The target is a bacterial aminotransferase, possibly just one domain of it: MLSNLALLDQFFEQYASLFSWVRPQGGCVGFPKLLTGELIDDFTKELVHEEGVLLMPGSIYKNTNNHFRIGFGRKNMPEALKRLERFMKRKHG

The starting antibody Fv, numbered sequentially along each chain: VH: QVQLVQSGAEVKKPGASVKVSCKASGYTGTLPDAHWVRQAPGQGLEWMGETSWLLDVTTYNEKFKGKATMTRDTSTSTAYMELSSLRSEDTAVYYCTIEKFLTTGLVYWGQGTLVTVSS VL: DIVMTQTPLSLSVTPGQPASISCRSSQSVLGTSGYNFLEWYLQKPGQSPKLLIYKASNRESGVPDRFSGSGSGTDFTLKISRVEAEDVGVYYCFQSFQLPLTFGQGTKLEIK

Computed backbone of the complex, before any changes:
């Protein structure tokens, strides 16, 4: 079974046309960047509306580079990623 | 070329179990989600569920929860569906199918596996 | 569950003539993207289903241009401009918008 961090590495590699990902060097959170041309604030609003997944946009951290926060210390991260994946396929497919 | 090859036809008695395999070949990279679709004799198509290859998350049509168990083995690129407590109404052709990359639409289909349940 | 209703359930067509199949969903399948998550499949006799149309109007690779899809929201149509003998089979619409994913009942197309 892959660790959550290894799972994120592979997930973002699979979707490298939609996200930019740099593996975090420590902690239990990462900050992928949305590459679709959408503003992350709008993206995260639509995501929670359609799939019930709350991802924190980087603007809350005074980050203007279109990043969002993703935590990987929780047992239910694979289900959250599946909901994100379903949303992306419907939105950008 | 992408191919999905399913295991052969099965004849089972009521109460038995069956496990259908679906081996994918010719795909580069991580496979998109695998879906299972059934077709009872003379009937239409019915979606049963899907399994994510990377995430190992399965989403079932509620009708088949408890009846079907869907798994996958990434090392062999093989999806499996096990049907338990078989009844005569489980007689059907079972298809595995792979959705399009980055979008919807079931684009690659296995040849189907006939499961016949008779006493 | 979104119920998909096809009409007609059976269709007999003279070769070279057009055919039209309707699909109505009980709820909208229009996503926030502006795309309709509706697919059309053809199952020829003795074969697995094959994808014809995705996102309501996009032809899958290798599908002849005599097939076209249209519609939005709850009402969708598959048209065949000139039916050929190879088009015989059962046509299914399918919504890929909301779980559980659901097929229509199918429309059997025969040559008259």
């Amino acid at each position: 079974m892959l660790s959550n961090l290894a799972l994120l590495d592979q997930f973002f590699e699979q979707y490298a046309s939609l996200f930019s990902w740099v593996r975090p060097q420590g902690g239990c959170v990462g900050f992928p960047k949305l590459l679709t041309g959408e503003l992350i604030d709008d993206f995260t609003k639509e995501l929670v509306h359609e799939e019930g997944v709350l991802l924190m946009p980087g603007s809350i951290y005074k980050n203007t580079n279109n990043h969002f926060r993703i935590g990987f210390g929780r047992k239910n991260m694979p289900e959250a990623l599946k909901r994100l994946e379903r949303f992306m396929k419907r939105k950008h497919g | 070329q992408v191919q999905l090859v399913q295991s052969g036809a099965e004849v089972k008695k009521p109460g038995a179990s069956v496990k259908v395999s679906c081996k994918a070949s010719g795909y580069t990279g991580t496979l998109p989600d695998a879906h299972w679709v059934r077709q009872a004799p003379g009937q239409g198509l019915e979606w049963m569920g899907e399994t994510s290859w990377l995430l190992d998350v399965t989403t079932y049509n509620e009708k088949f929860k408890g009846k079907a168990t869907m798994t996958r083995d990434t090392s062999t690129s093989t999806a499996y569906m096990e049907l338990s407590s078989l009844r005569s109404e489980d007689t059907a052709v079972y298809y595995c199918t792979i959705e399009k990359f980055l979008t919807t639409g079931l684009v690659y289909w296995g040849q189907g596996t006939l499961v016949t349940v008779s006493s | 569950d979104i119920v998909m209703t096809q009409t007609p359930l059976s269709l007999s067509v003279t070769p070279g003539q057009p055919a039209s199949i309707s699909c109505r969903s009980s709820q909208s399948v229009l996503g926030t993207s502006g795309y309709n998550f509706l697919e059309w499949y053809l199952q020829k006799p003795g074969q697995s289903p094959k994808l014809l149309i995705y996102k309501a109007s996009n032809r899958e690779s290798g599908v002849p241009d005599r097939f076209s899809g249209s519609g939005s929201g709850t009402d969708f149509t598959l048209k065949i401009s000139r039916v050929e003998a190879e088009d015989v089979g059962v046509y299914y619409c399918f919504q890929s918008f909301q779980l559980p994913l659901t097929f229509g009942q199918g429309t059997k197309l025969e040559i008259k």

Every structure and every effect on binding here comes from computation, not experiment.

Start with phenylalanine in place of heavy Asp33, in CDR-H1. Predicted outcome: a large gain of affinity. The aspartate forms salt bridges with target Lys82 and Lys89 but sits near the like charge of target Glu85. The phenylalanine instead lies against target Glu85, Arg86 and Lys89. It probably relieves that repulsion while covering the hydrocarbon stems of these long side chains. This mutant becomes the parent sequence.

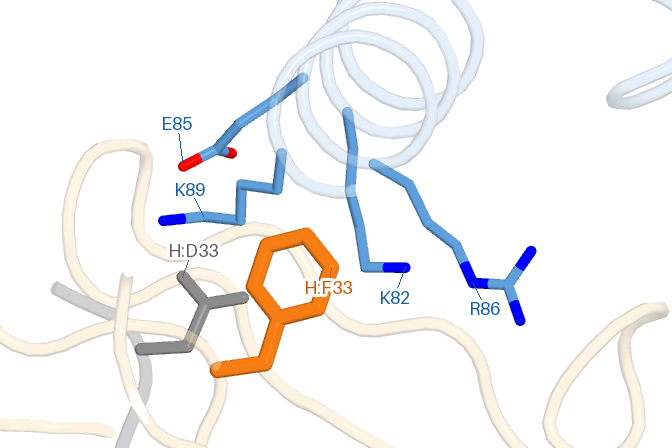
Phenylalanine (orange) in place of heavy Asp33 (gray), with target Lys82, Glu85, Arg86 and Lys89 (blue). Only one of the repeated predictions is pictured each time, with dashes for its possible hydrogen bonds; the text counts only contacts that most of the models share.

Going by the model, my guess is that asparagine in place of light Phe37 (CDR-L1), with threonine in place of light Ser96 (CDR-L3), leaves binding about unchanged. Asparagine still rests on target Arg90, while threonine loses the serine's backbone hydrogen bond to target Arg86. A new salt bridge from heavy Glu99 to that arginine may compensate. Neither mutation is kept.

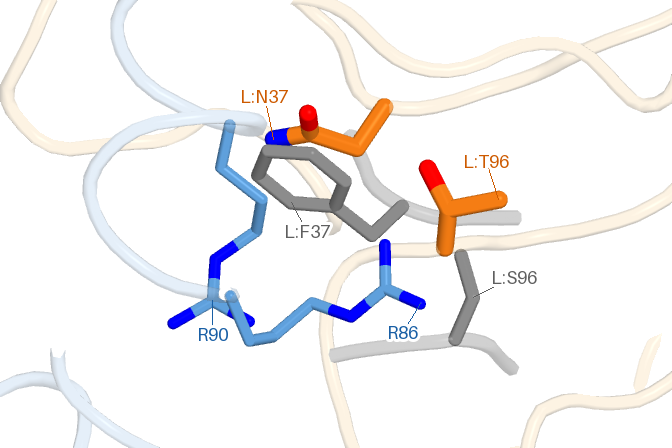
Asparagine and threonine in place of light Phe37 and Ser96, with target Arg86 and Arg90.

The mutant with tyrosine in place of heavy Ser52 (CDR-H2) and arginine in place of light Thr32 (CDR-L1) is predicted to bind far worse. In the parent sequence, the serine hydrogen-bonds to target Glu85 and the threonine to target Glu50. Larger residues may not fit, but the mutant cannot be placed reliably, so I can't blame either one. Both are dropped.

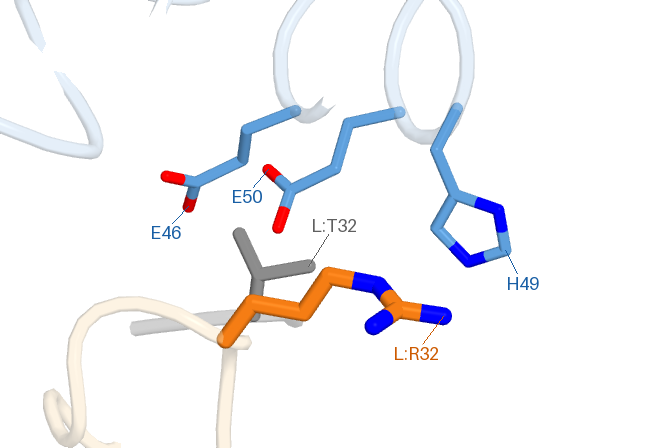
Arginine in place of light Thr32, with target Glu46, His49 and Glu50.

Next is valine in place of light Leu99, in CDR-L3. Predicted outcome: a loss of affinity. Leucine leans on target Arg86, whereas valine makes no lasting contact with the target, presumably because it is too short to reach. Leucine stays.

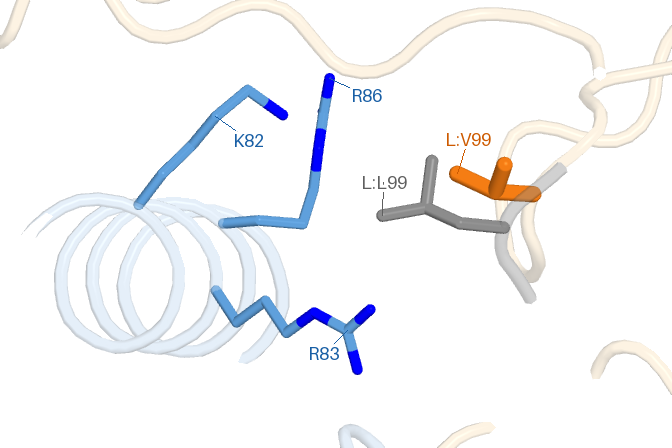
Valine in place of light Leu99, with target Lys82, Arg83 and Arg86.

From the computation, I expect that tryptophan in place of light Leu99 weakens binding greatly. It reaches target Arg83 as well as Arg86, but heavy Glu50 loses its salt bridge to target Arg86 and its packing against target Lys82. The bulky indole seems to disturb the neighboring charge pairing, and it is not kept.

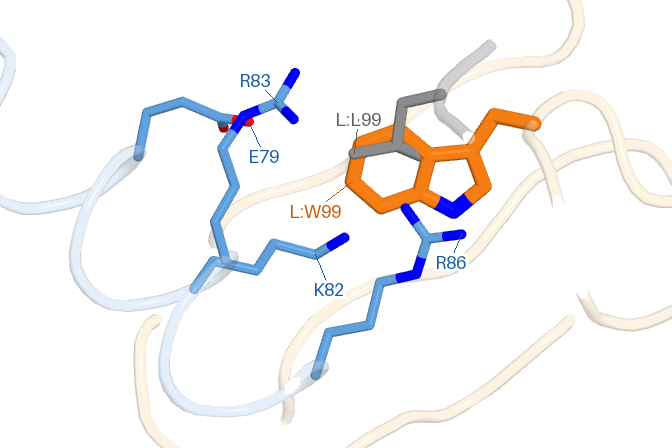
Tryptophan in place of light Leu99, with target Glu79, Lys82, Arg83 and Arg86.

The mutant with isoleucine in place of heavy Thr30 (CDR-H1) and tyrosine in place of light Leu99 is modelled to bind about as well as the parent sequence. Isoleucine trades a hydrogen bond to target Gln14 for packing. Tyrosine lies against target Arg83 and Arg86 and hydrogen-bonds to target Lys82 and Arg86, leaving heavy Glu50's salt bridges intact. So a ring may be tolerable here, although the mutations could be offsetting each other. Neither carries forward.

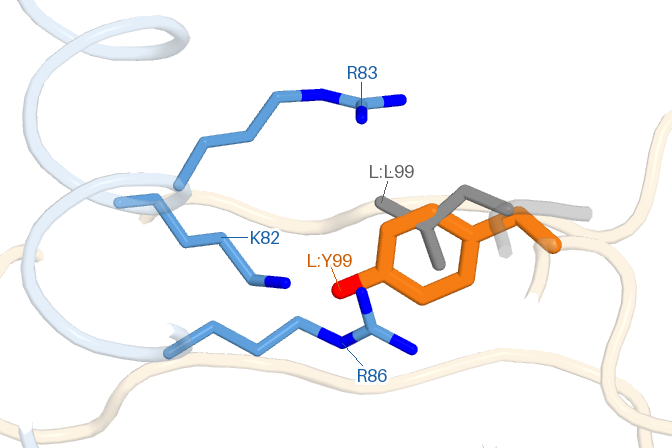
Tyrosine in place of light Leu99, with target Lys82, Arg83 and Arg86.

Now take leucine in place of light Phe97, in CDR-L3. Predicted outcome: essentially no change in affinity. Both side chains touch target Glu50 and Arg90, though a backbone hydrogen bond to that arginine disappears. Apparently this spot doesn't require an aromatic ring. The parent sequence keeps phenylalanine.

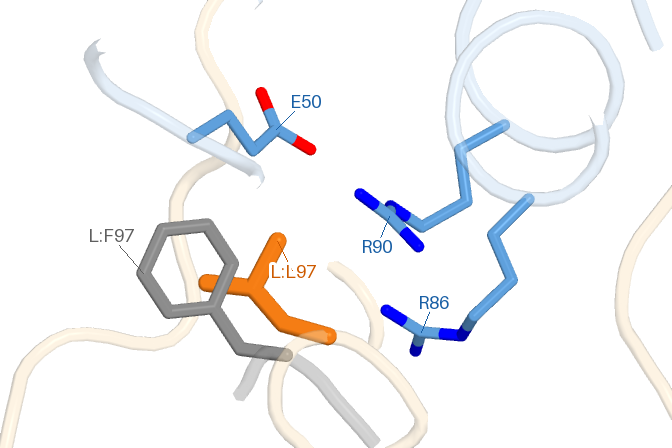
Leucine in place of light Phe97, with target Glu50, Arg86 and Arg90.

My reading of the prediction is that leucine in place of heavy Phe33, with threonine in place of heavy Leu55 (CDR-H2), weakens binding. The new leucine retains target Lys89 but loses the ring's contacts with Glu85 and Arg86. The threonine keeps target Leu81 and picks up Pro78, but gives up Leu7 and Lys82. Reduced nonpolar coverage at either site could be responsible, and both mutations are discarded.

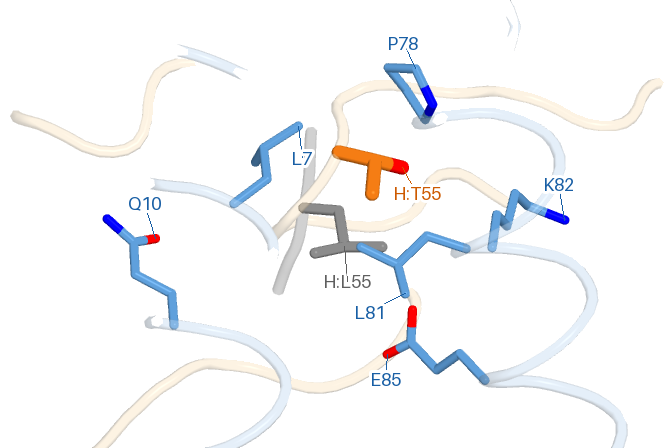
Threonine in place of heavy Leu55, with target Leu7, Pro78, Leu81 and Lys82.

The mutant with tryptophan in place of heavy Glu50 and glutamine in place of heavy Val57, both in CDR-H2, is computed to bind far worse. The glutamate pairs with target Lys82 and Arg86, and the valine sits against target Pro78 and Lys82. Losing those salt bridges is a plausible cause, but the mutant gives no trustworthy complex to check, and neither mutation is tested alone. The parent sequence stands.

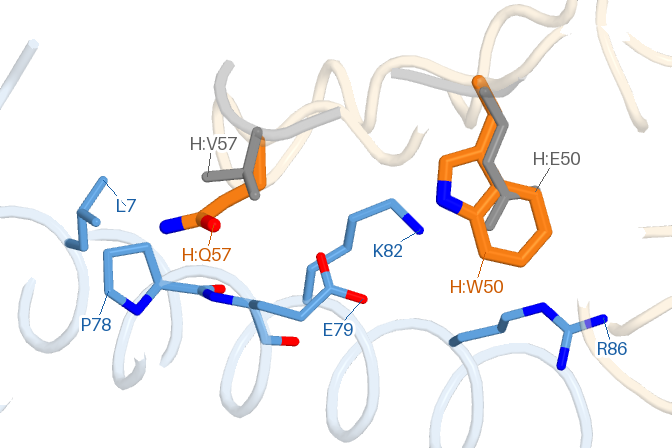
Tryptophan and glutamine in place of heavy Glu50 and Val57, overlaid on the parent sequence's pose, with target Pro78, Glu79, Lys82 and Arg86.

Consider tyrosine in place of heavy Phe33. Predicted outcome: about the same affinity. The ring still covers target Glu85 and Arg86, but touches target Lys82 instead of Lys89. It adds hydrogen bonds to target Glu85 and the backbone of target Lys82 and Arg86, which may only repay the cost of stripping water from the hydroxyl. Phenylalanine stays.

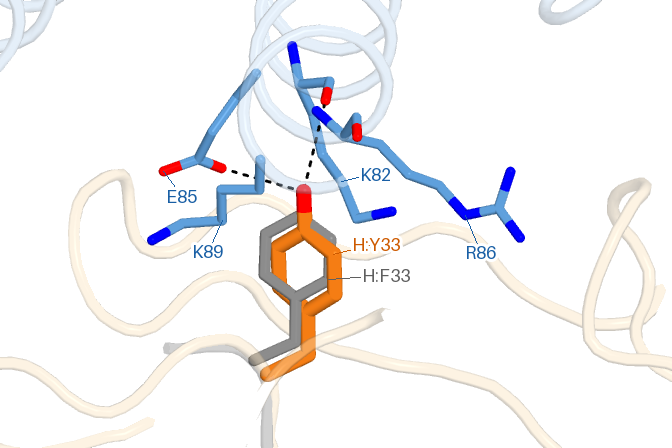
Tyrosine in place of heavy Phe33, with target Lys82, Glu85, Arg86 and Lys89.

My guess from the modelling is that phenylalanine in place of light Leu101, in CDR-L3, leaves binding much as it is. Leucine only grazes target Arg86, and the ring makes fuller contact. However, light Ser96's backbone hydrogen bond shifts from target Arg86 to Arg90, and heavy Thr30 loses its bond to target Gln14, so gains and losses may cancel. The mutation is left out.

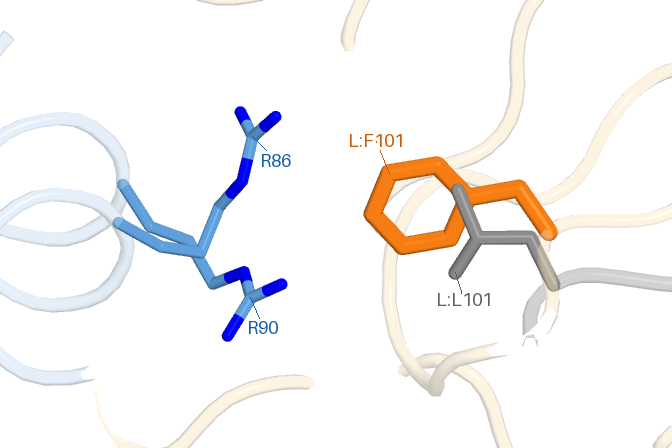
Phenylalanine in place of light Leu101, with target Arg86 and Arg90.

The mutant with asparagine in place of heavy Pro32 (CDR-H1) and methionine in place of heavy Leu102 (CDR-H3) is predicted to bind better. Asparagine keeps the proline's contact with target Lys89 and adds a hydrogen bond to it. The longer, more flexible methionine reaches target His92 as well as Gly93, which leucine already touches. Either or both could supply the gain, and both join the parent sequence.

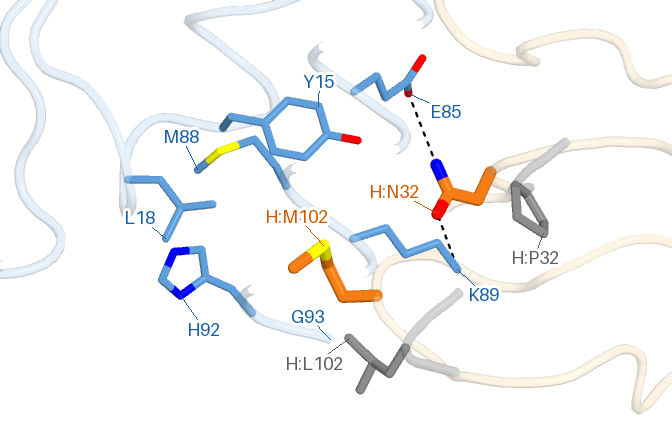
Asparagine and methionine in place of heavy Pro32 and Leu102, with target Tyr15, Met88, Lys89, His92 and Gly93.

Next comes valine in place of heavy Thr104 (CDR-H3), with aspartate in place of light Ser96. Predicted outcome: a gain of affinity. In the current parent sequence, the threonine has no stable target contact and the serine just brushes target Arg90. Valine settles against target Lys89 and Gly93, while aspartate forms salt bridges with target Arg86 and Lys89, plus a backbone hydrogen bond to that arginine. An acid should suit this basic patch, but I can't separate its effect from the valine's. Both are carried forward.

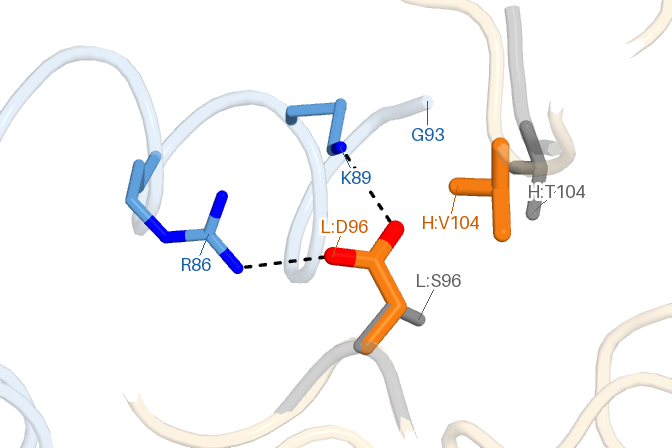
Valine in place of heavy Thr104 and aspartate in place of light Ser96, with target Arg86, Lys89 and Gly93.

On the model's evidence, I expect that lysine in place of heavy Phe33, with proline in place of heavy Thr59 (CDR-H2), weakens binding severely. The ring by now covers target Lys82, Glu85, Arg86 and Lys89, and the threonine hydrogen-bonds to target Lys82. Lysine would bring positive charge into a mostly positive patch, and proline could distort the backbone. With no dependable structure for the mutant, both explanations are conjecture. Neither mutation is kept.

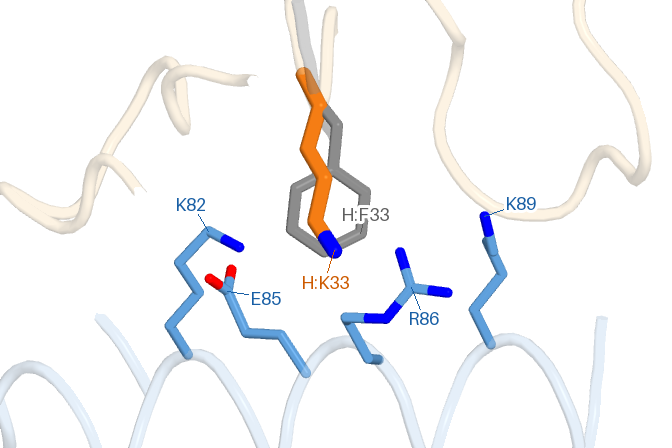
Lysine in place of heavy Phe33, overlaid on the parent sequence's pose, with target Lys82, Glu85, Arg86 and Lys89.

The mutant with arginine in place of heavy Gly105 (CDR-H3) and asparagine in place of light Gly31 (CDR-L1) is predicted to bind far worse. Direct contacts don't explain this: before and after, the heavy position has no persistent partner and the light one only skims target Glu50. Heavy Met102 does lose target His92 and Gly93, and heavy Phe101 loses target Tyr15, so replacing a glycine may reshape a loop. Both glycines stay.

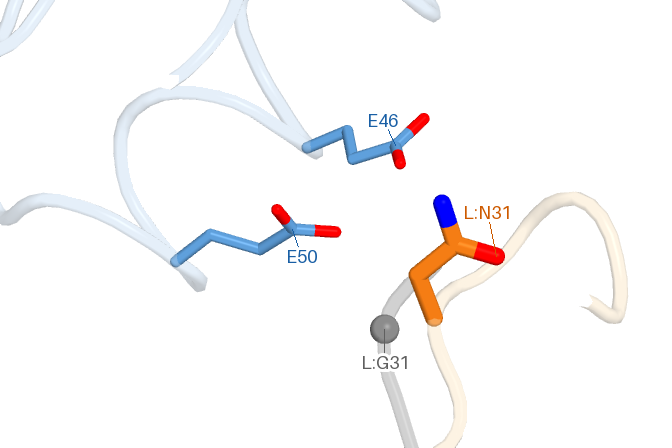
Asparagine in place of light Gly31, with target Glu46 and Glu50.

The best design overall carries heavy Asn32, Phe33, Met102 and Val104 with light Asp96. Its interface is confidently modelled, and it is predicted to bind far better than the start: VH: QVQLVQSGAEVKKPGASVKVSCKASGYTGTLNFAHWVRQAPGQGLEWMGETSWLLDVTTYNEKFKGKATMTRDTSTSTAYMELSSLRSEDTAVYYCTIEKFMTVGLVYWGQGTLVTVSS VL: DIVMTQTPLSLSVTPGQPASISCRSSQSVLGTSGYNFLEWYLQKPGQSPKLLIYKASNRESGVPDRFSGSGSGTDFTLKISRVEAEDVGVYYCFQDFQLPLTFGQGTKLEIK

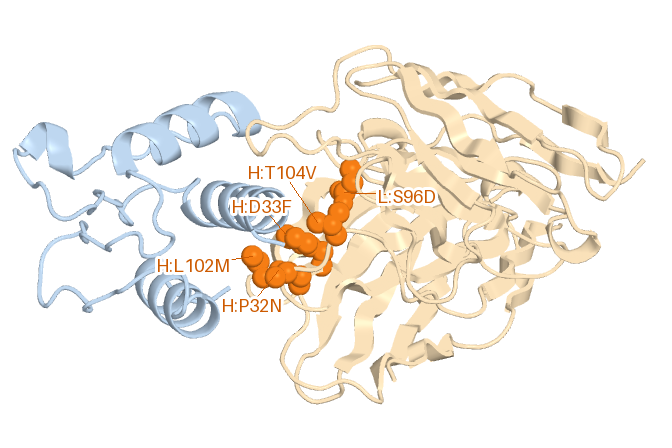
The whole final complex, with the target pale blue, the binder pale orange and the side chains that differ from the start as orange spheres.

The predictions favor a binder built around the target's helical Lys82, Glu85, Arg86, Lys89 and Arg90, covering their stems and pairing with the positive tips. The clearest preference is an aromatic ring, phenylalanine or tyrosine, at heavy 33. Around it, the best design has acids at heavy 50, heavy 99 and light 96, small hydrogen-bonding residues at heavy 52 and 59, and leucine at light 99 reaching target Arg86.

Farther out, heavy Leu54, Leu55 and Phe101 supply nonpolar contact along the target helix from Leu7 to Tyr15, and heavy Asn32 ends up hydrogen-bonded to that tyrosine. Heavy Met102 and Val104 cover the target's C-terminal end, though the support for them, as for heavy Asn32 and light Asp96, comes from paired mutations.

The predictions disfavor aspartate at heavy 33 and valine or tryptophan at light 99. Less certainly, since these come in pairs, they argue against lysine or leucine at heavy 33, threonine at heavy 55, proline at heavy 59, bulk at heavy 52 or light 32, and replacing heavy Glu50, heavy Val57, heavy Gly105 or light Gly31. Added contacts appear to help little when they displace existing ones.